The target is a nuclear transport factor 2 family protein from an unclassified Actinomadura. Its site is a mostly helical surface that mixes exposed leucines with charged side chains, with a loop alongside. The binder is a 122-residue nanobody.

Target sequence: MTSPVLTDQNRLLVLEAVSRFGASDIAGFTELLGEDFVSHNPRVAHDPATQSGRQAFADFLSGPGSAHLRDATVAAKHVLADDALVAVHTHVATPQGDLATVDLFRLDAGKIVEHWDVVQPVPEQVLHPHGMF

Starting nanobody: QVQLVESGGGLVQAGGSLRLSCAASGRPVSSLTTGWFRQAPGKERDIVAAIVREGGIEYYADSVKGRFTISRDNAKNTVYLQMNSLKPEDTAVYYCNALYPSSSSSGIDNSWGQGTQVTVSS

Numbering is sequential along each chain and follows no antibody scheme. At the start, the nanobody's framework lies against target P4, V5, D8 and L12, CDR2 follows the helix toward target R20, and CDR3 reaches target K111. All structures and binding changes are computed predictions, unconfirmed by measurement. Each round makes swaps in the baseline, the best nanobody so far.

## Round 1: P101T

CDR3 residue P101 only grazes target R20. With P101T, the predicted association improves, and the swap is kept. Threonine lightly touches target R20, E31 and L32. Removing the proline ring may let the loop settle while offering a hydroxyl to a polar patch.

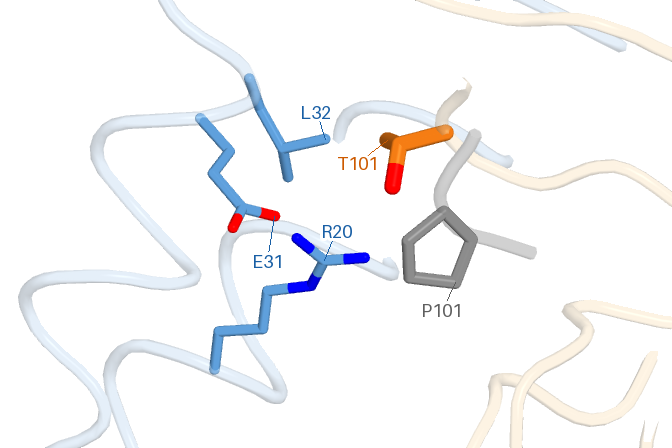
P101T, with the old side chain gray, the new one orange, and target R20, E31 and L32 blue. Here and below, any dashes link polar atoms that lie close in one sampled model; a bond that most other predictions lack is treated as absent in the text.

## Round 2: G107S

G107, also in CDR3, brushes target G110 and K111. Grafting G107S onto the baseline leaves its modelled grip about the same, so glycine stays. Serine just reaches target A109, apparently trading one marginal contact for another.

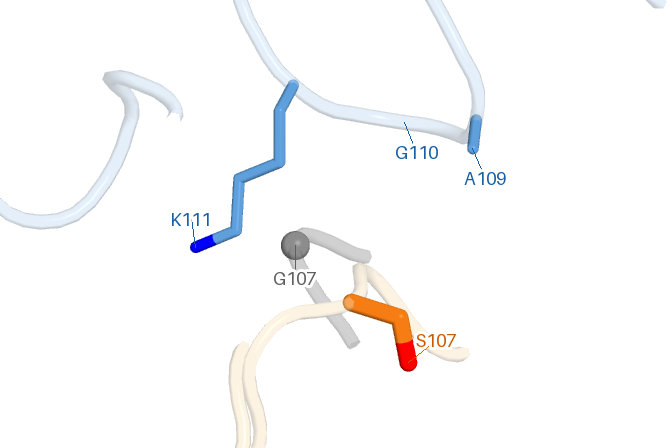
G107S beside target A109, G110 and K111.

## Round 3: V52Y/E54N

In CDR2, V52 rests on target L15 and E16, and E54 skims target S19. Should the binder carry V52Y/E54N, its affinity is expected to fall sharply, so the pair is dropped. The variant cannot be placed reliably on the target. Tyrosine may be too bulky against the helix, but its effect cannot be separated from that of E54N.

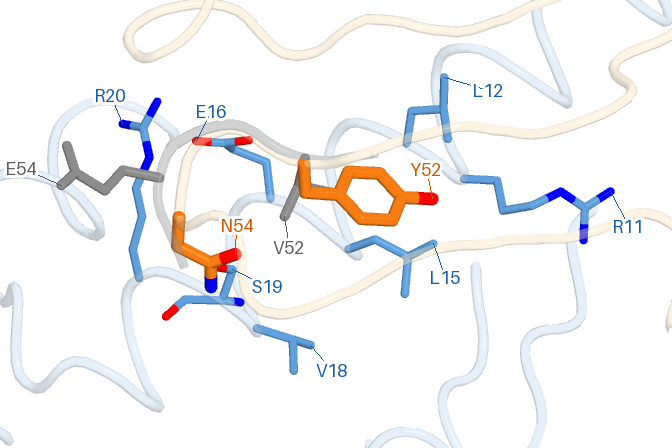
V52Y/E54N laid onto the earlier design's pose, near target L15, E16 and S19.

## Round 4: S102G

CDR3 residue S102 makes no lasting target contact. In terms of predicted binding, S102G is an improvement, and it joins the baseline. Glycine only grazes target E31, but neighbouring binder T101 gains a hydrogen bond to target R20. The benefit is probably indirect, with a more flexible backbone letting the threonine turn toward a partner.

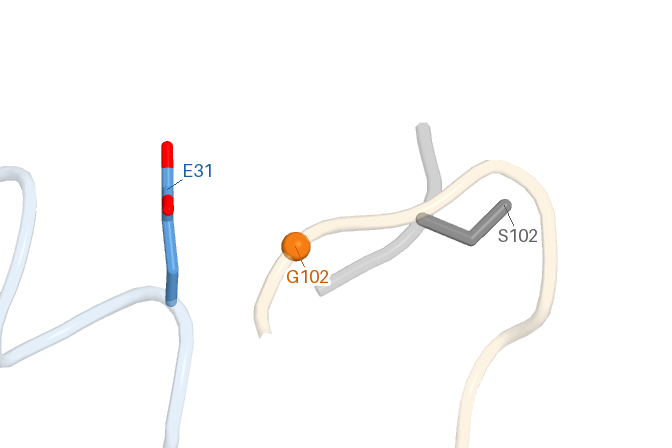
S102G near target E31.

## Round 5: V52L

Binder V52 still sits against target L15 and E16. With V52L, the computed association seems to hold, and the baseline is unchanged. Leucine keeps both partners while nearby contacts rearrange. Binder R53 and E54 gain backbone hydrogen bonds to target E16, but binder Y59 loses its hydrogen bond to target R11 and binder I57 leaves target S19. These changes plausibly cancel.

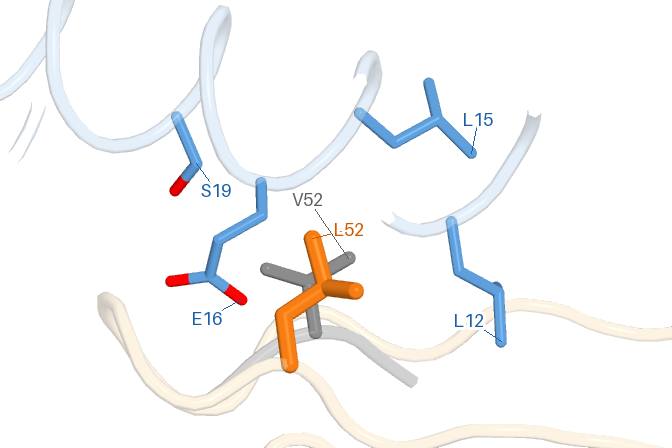
V52L with target L12, L15, E16 and S19.

## Round 6: S106I

S106 in CDR3 lightly touches target K111. Grafting S106I onto the baseline loosens its predicted grip, and the swap is discarded. Isoleucine finds no steady partner, so it likely leaves a hydrophobic group exposed for no return.

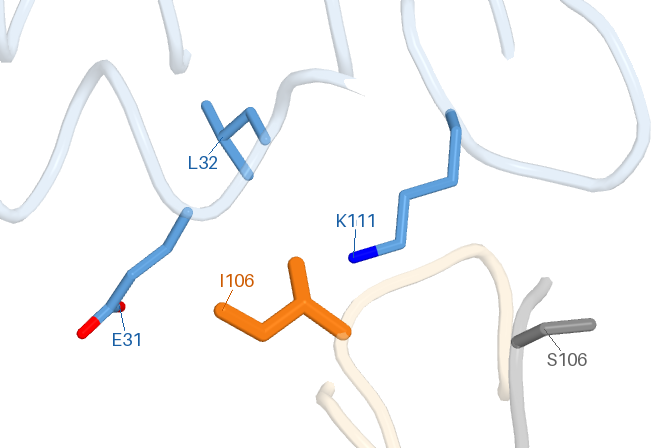
S106I, with the old binder laid onto the new pose, near target E31, L32 and K111.

## Round 7: P28T/R53Y/I108V

P28 in CDR1 has no regular target contact. R53 in CDR2 lies against target E16 and forms a salt bridge with it, close to the like charge of target R20. I108 in CDR3 rests on target G110. Should the binder carry all three swaps, its predicted affinity falls, so none is kept.

Binder T28 remains unengaged and V108 meets target L13. Binder Y53 leans on target E16 and R20, with a backbone hydrogen bond to E16. The missing salt bridge is a plausible cost, though no swap is isolated here.

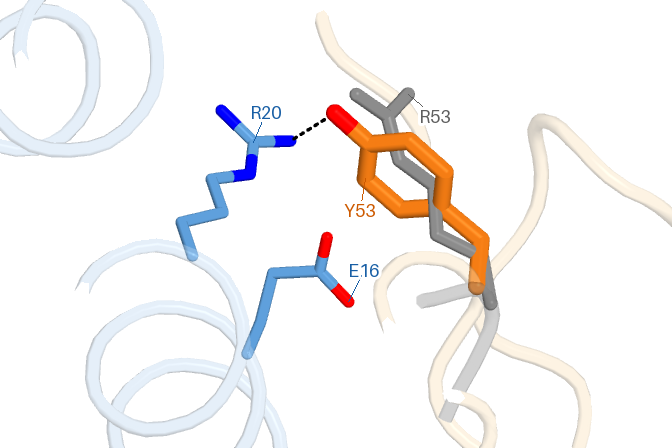
R53Y with target E16 and R20.

## Round 8: T101K

Binder T101 hydrogen-bonds to target R20 and sits against target L32. In terms of modelled binding, T101K is a large step backward, and threonine stays. Lysine forms a salt bridge with target E31, but both earlier contacts go and the pose shifts, moving binder I108 from target G110 to L32. A long, positive side chain seems to fit poorly beside target R20, even with an acid in reach.

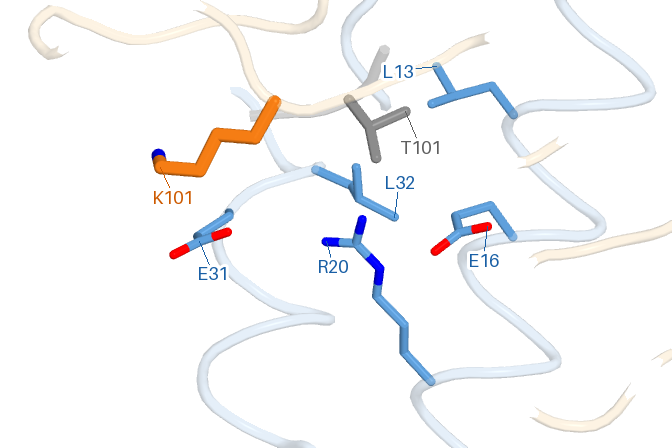
T101K among target L13, E16, R20, E31 and L32.

## Round 9: V52L/S106P/I108A

Binder V52 contacts target L15 and E16, binder S106 brushes target K111, and binder I108 lies on target G110. With V52L/S106P/I108A, the predicted association improves, and all three carry forward.

Leucine keeps valine's partners, and proline grazes target A109 and K111. Alanine holds target G110 and adds a hydrogen bond between its backbone and that of target A109. Binder R53 moves its salt bridge from target E16 to E31. Since V52L alone is neutral, the CDR3 swaps probably matter: proline may stiffen the loop while the small alanine lets the backbones approach.

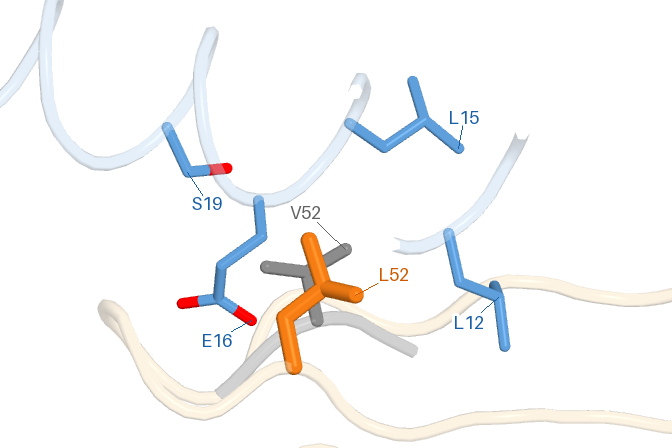
V52L beside target L12, L15, E16 and S19.

## Round 10: R53L/E54G

Binder R53 now forms salt bridges with target D25 and E31 and leans on R20, while binder E54 covers target S19, R20 and A23. Grafting R53L/E54G onto the baseline greatly loosens its computed grip, and the pair is rejected. Both positions retain backbone hydrogen bonds to target E16, and glycine adds one to target S19. These apparently cannot replace the lost salt bridges and side-chain packing.

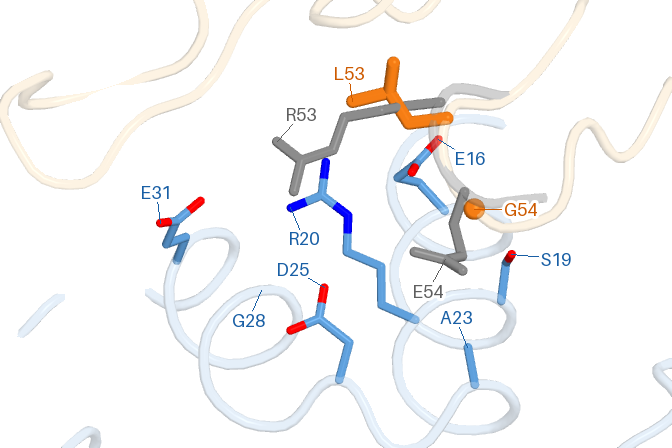
R53L/E54G with target E16, S19, R20, A23, D25 and E31.

## Round 11: R53Y/G107R

Binder R53 pairs with target D25 and E31, and binder G107 skims target A109 and K111. Should the binder carry R53Y/G107R, its affinity is expected to fall, so the baseline stands. Tyrosine lies against target E16 and R20 but cannot form salt bridges, while the new arginine rests on target A109. The lost charge pairing may be responsible, as may added positive charge near target K111.

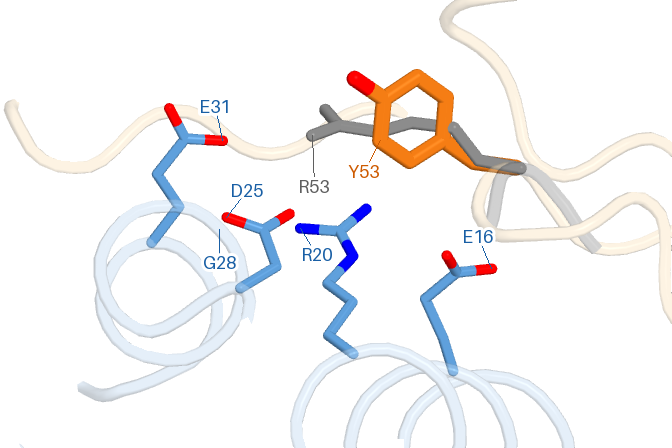
R53Y with target E16, R20, D25, G28 and E31.

## Round 12: G107D/D109E

In CDR3, G107 lightly touches target A109 and K111, and the binder's D109 has no steady partner. In terms of predicted binding, G107D/D109E is an improvement, and both swaps are kept. Binder D107 settles against target A109, binder E109 stays free, and binder T101 gains contact with target K111. Extra negative charge may suit the neighbourhood of that lysine, although no salt bridge appears and neither swap is tested alone.

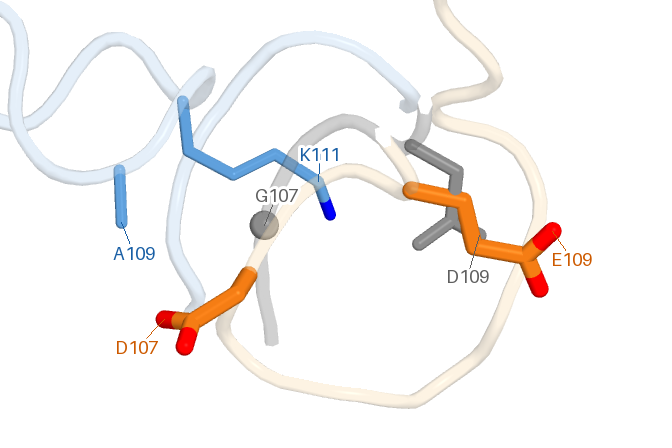
G107D/D109E near target A109 and K111.

## Round 13: L99Y

L99 in CDR3 nestles against target Q9 and L13. With L99Y, the modelled association deteriorates, and leucine stays. Tyrosine hydrogen-bonds to target Q9 but gives up L13. Packing also disappears between binder T33 and target E16, and between binder T101 and target K111. The larger ring probably disturbs a close fit.

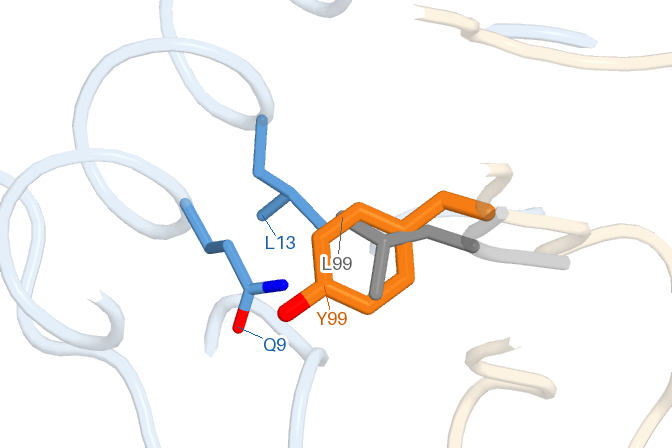
L99Y with target Q9 and L13.

## Round 14: T33H/L99V

T33 in CDR1 touches and hydrogen-bonds to target E16, while binder L99 meets target Q9 and L13. Grafting T33H/L99V onto the baseline severely weakens its predicted grip, and neither swap is kept. No dependable bound arrangement emerges, so contacts cannot explain the result. Histidine might crowd the helix, or valine might fall short of it.

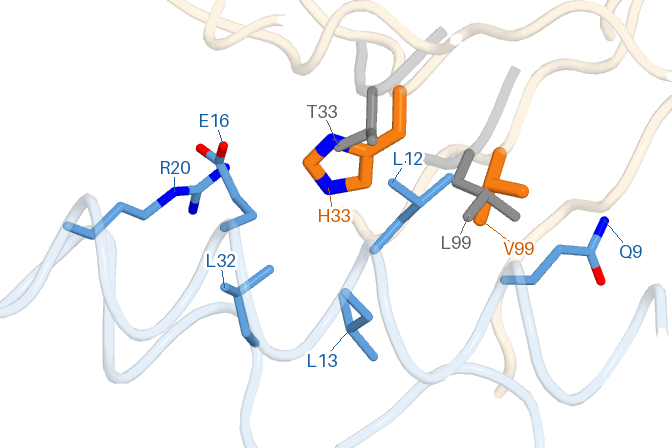
T33H/L99V with target Q9, L12, L13 and E16.

## Round 15: R53K/G102L/S103I

Binder R53 bridges to target D25 and E31, while binder G102 and S103 graze target E31 and K111, respectively. Should the binder carry these swaps, its computed affinity falls steeply, so they are dropped.

The pose shifts. Lysine remains near the positive target R20 without either salt bridge, both new CDR3 side chains land on target Q9, and framework F37 and R45 leave target V5. Lysine may lack arginine's reach across two acids, and the added loop bulk may displace the binder.

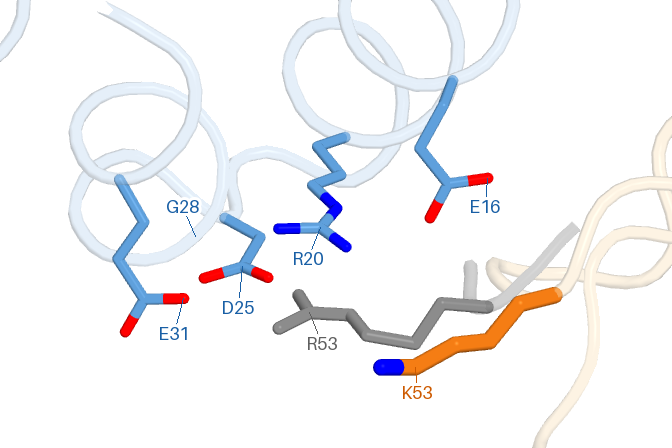
R53K with target E16, R20, D25, G28 and E31.

## Round 16: S105I

S105 in CDR3 makes only glancing contact with target K111. In terms of predicted binding, S105I is a major step backward, and serine stays. Isoleucine has no lasting partner, and binder T33, L99 and T101 lose their packing against target E16, L13 and K111, respectively. A branched hydrophobic residue may reshape the loop, with effects well beyond its own position.

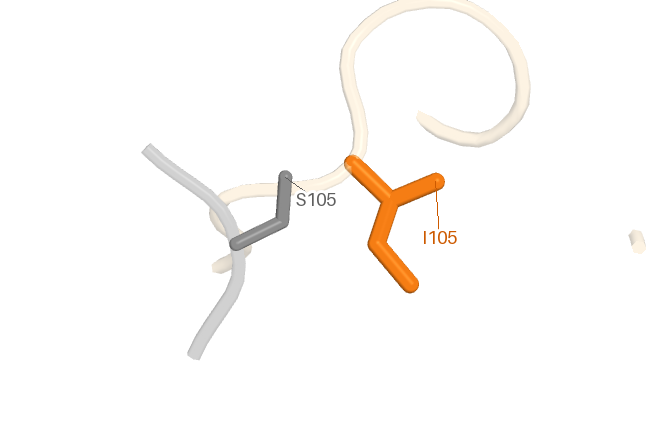
S105I, with the old binder laid onto the new pose and no target residue close enough to draw.

## The resulting design

The best design is the baseline from round 12, carrying V52L/P101T/S102G/S106P/G107D/I108A/D109E. It is predicted to bind far better than the start, with a confidently modelled interface.

Final nanobody: QVQLVESGGGLVQAGGSLRLSCAASGRPVSSLTTGWFRQAPGKERDIVAAILREGGIEYYADSVKGRFTISRDNAKNTVYLQMNSLKPEDTAVYYCNALYTGSSSPDAENSWGQGTQVTVSS

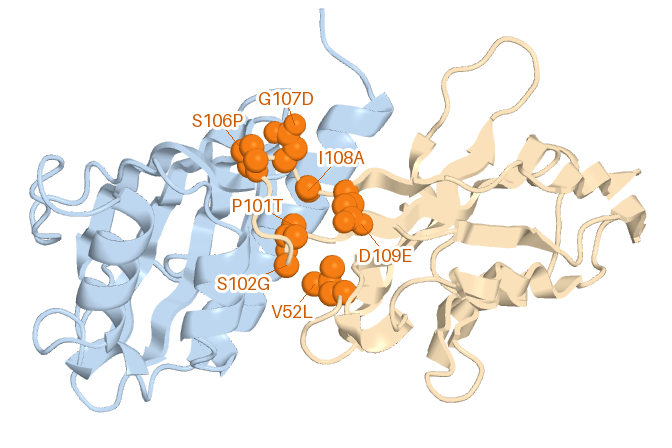
The whole final complex, with the target pale blue, the binder pale orange, and side chains that differ from the start as orange spheres.

## What this target wants

Along the target helix, the predictions favor close-fitting, moderately sized binder side chains: threonine at 33 for target E16, leucine at 99 for target Q9 and L13, and valine or leucine at 52 for target L15. They favor arginine at 53, within reach of target D25 and E31, with E54 beside it, although these two binder positions are only changed in combinations. Binder F37, I47, A50 and Y59 cover the stretch from target V5 to L15, and binder N97 and N110 hydrogen-bond to target Q9; none of these is varied.

In CDR3, the predictions favor threonine at 101 and glycine at 102. As parts of combinations, they also favor proline at 106, acids at 107 and 109, and alanine at 108, whose backbone pairs with the target loop. They disfavor isoleucine at binder 105 or 106, lysine at 101, tyrosine at 99, and every tested combination that removes R53. A new salt bridge or hydrogen bond seems not to pay when it costs the surrounding fit.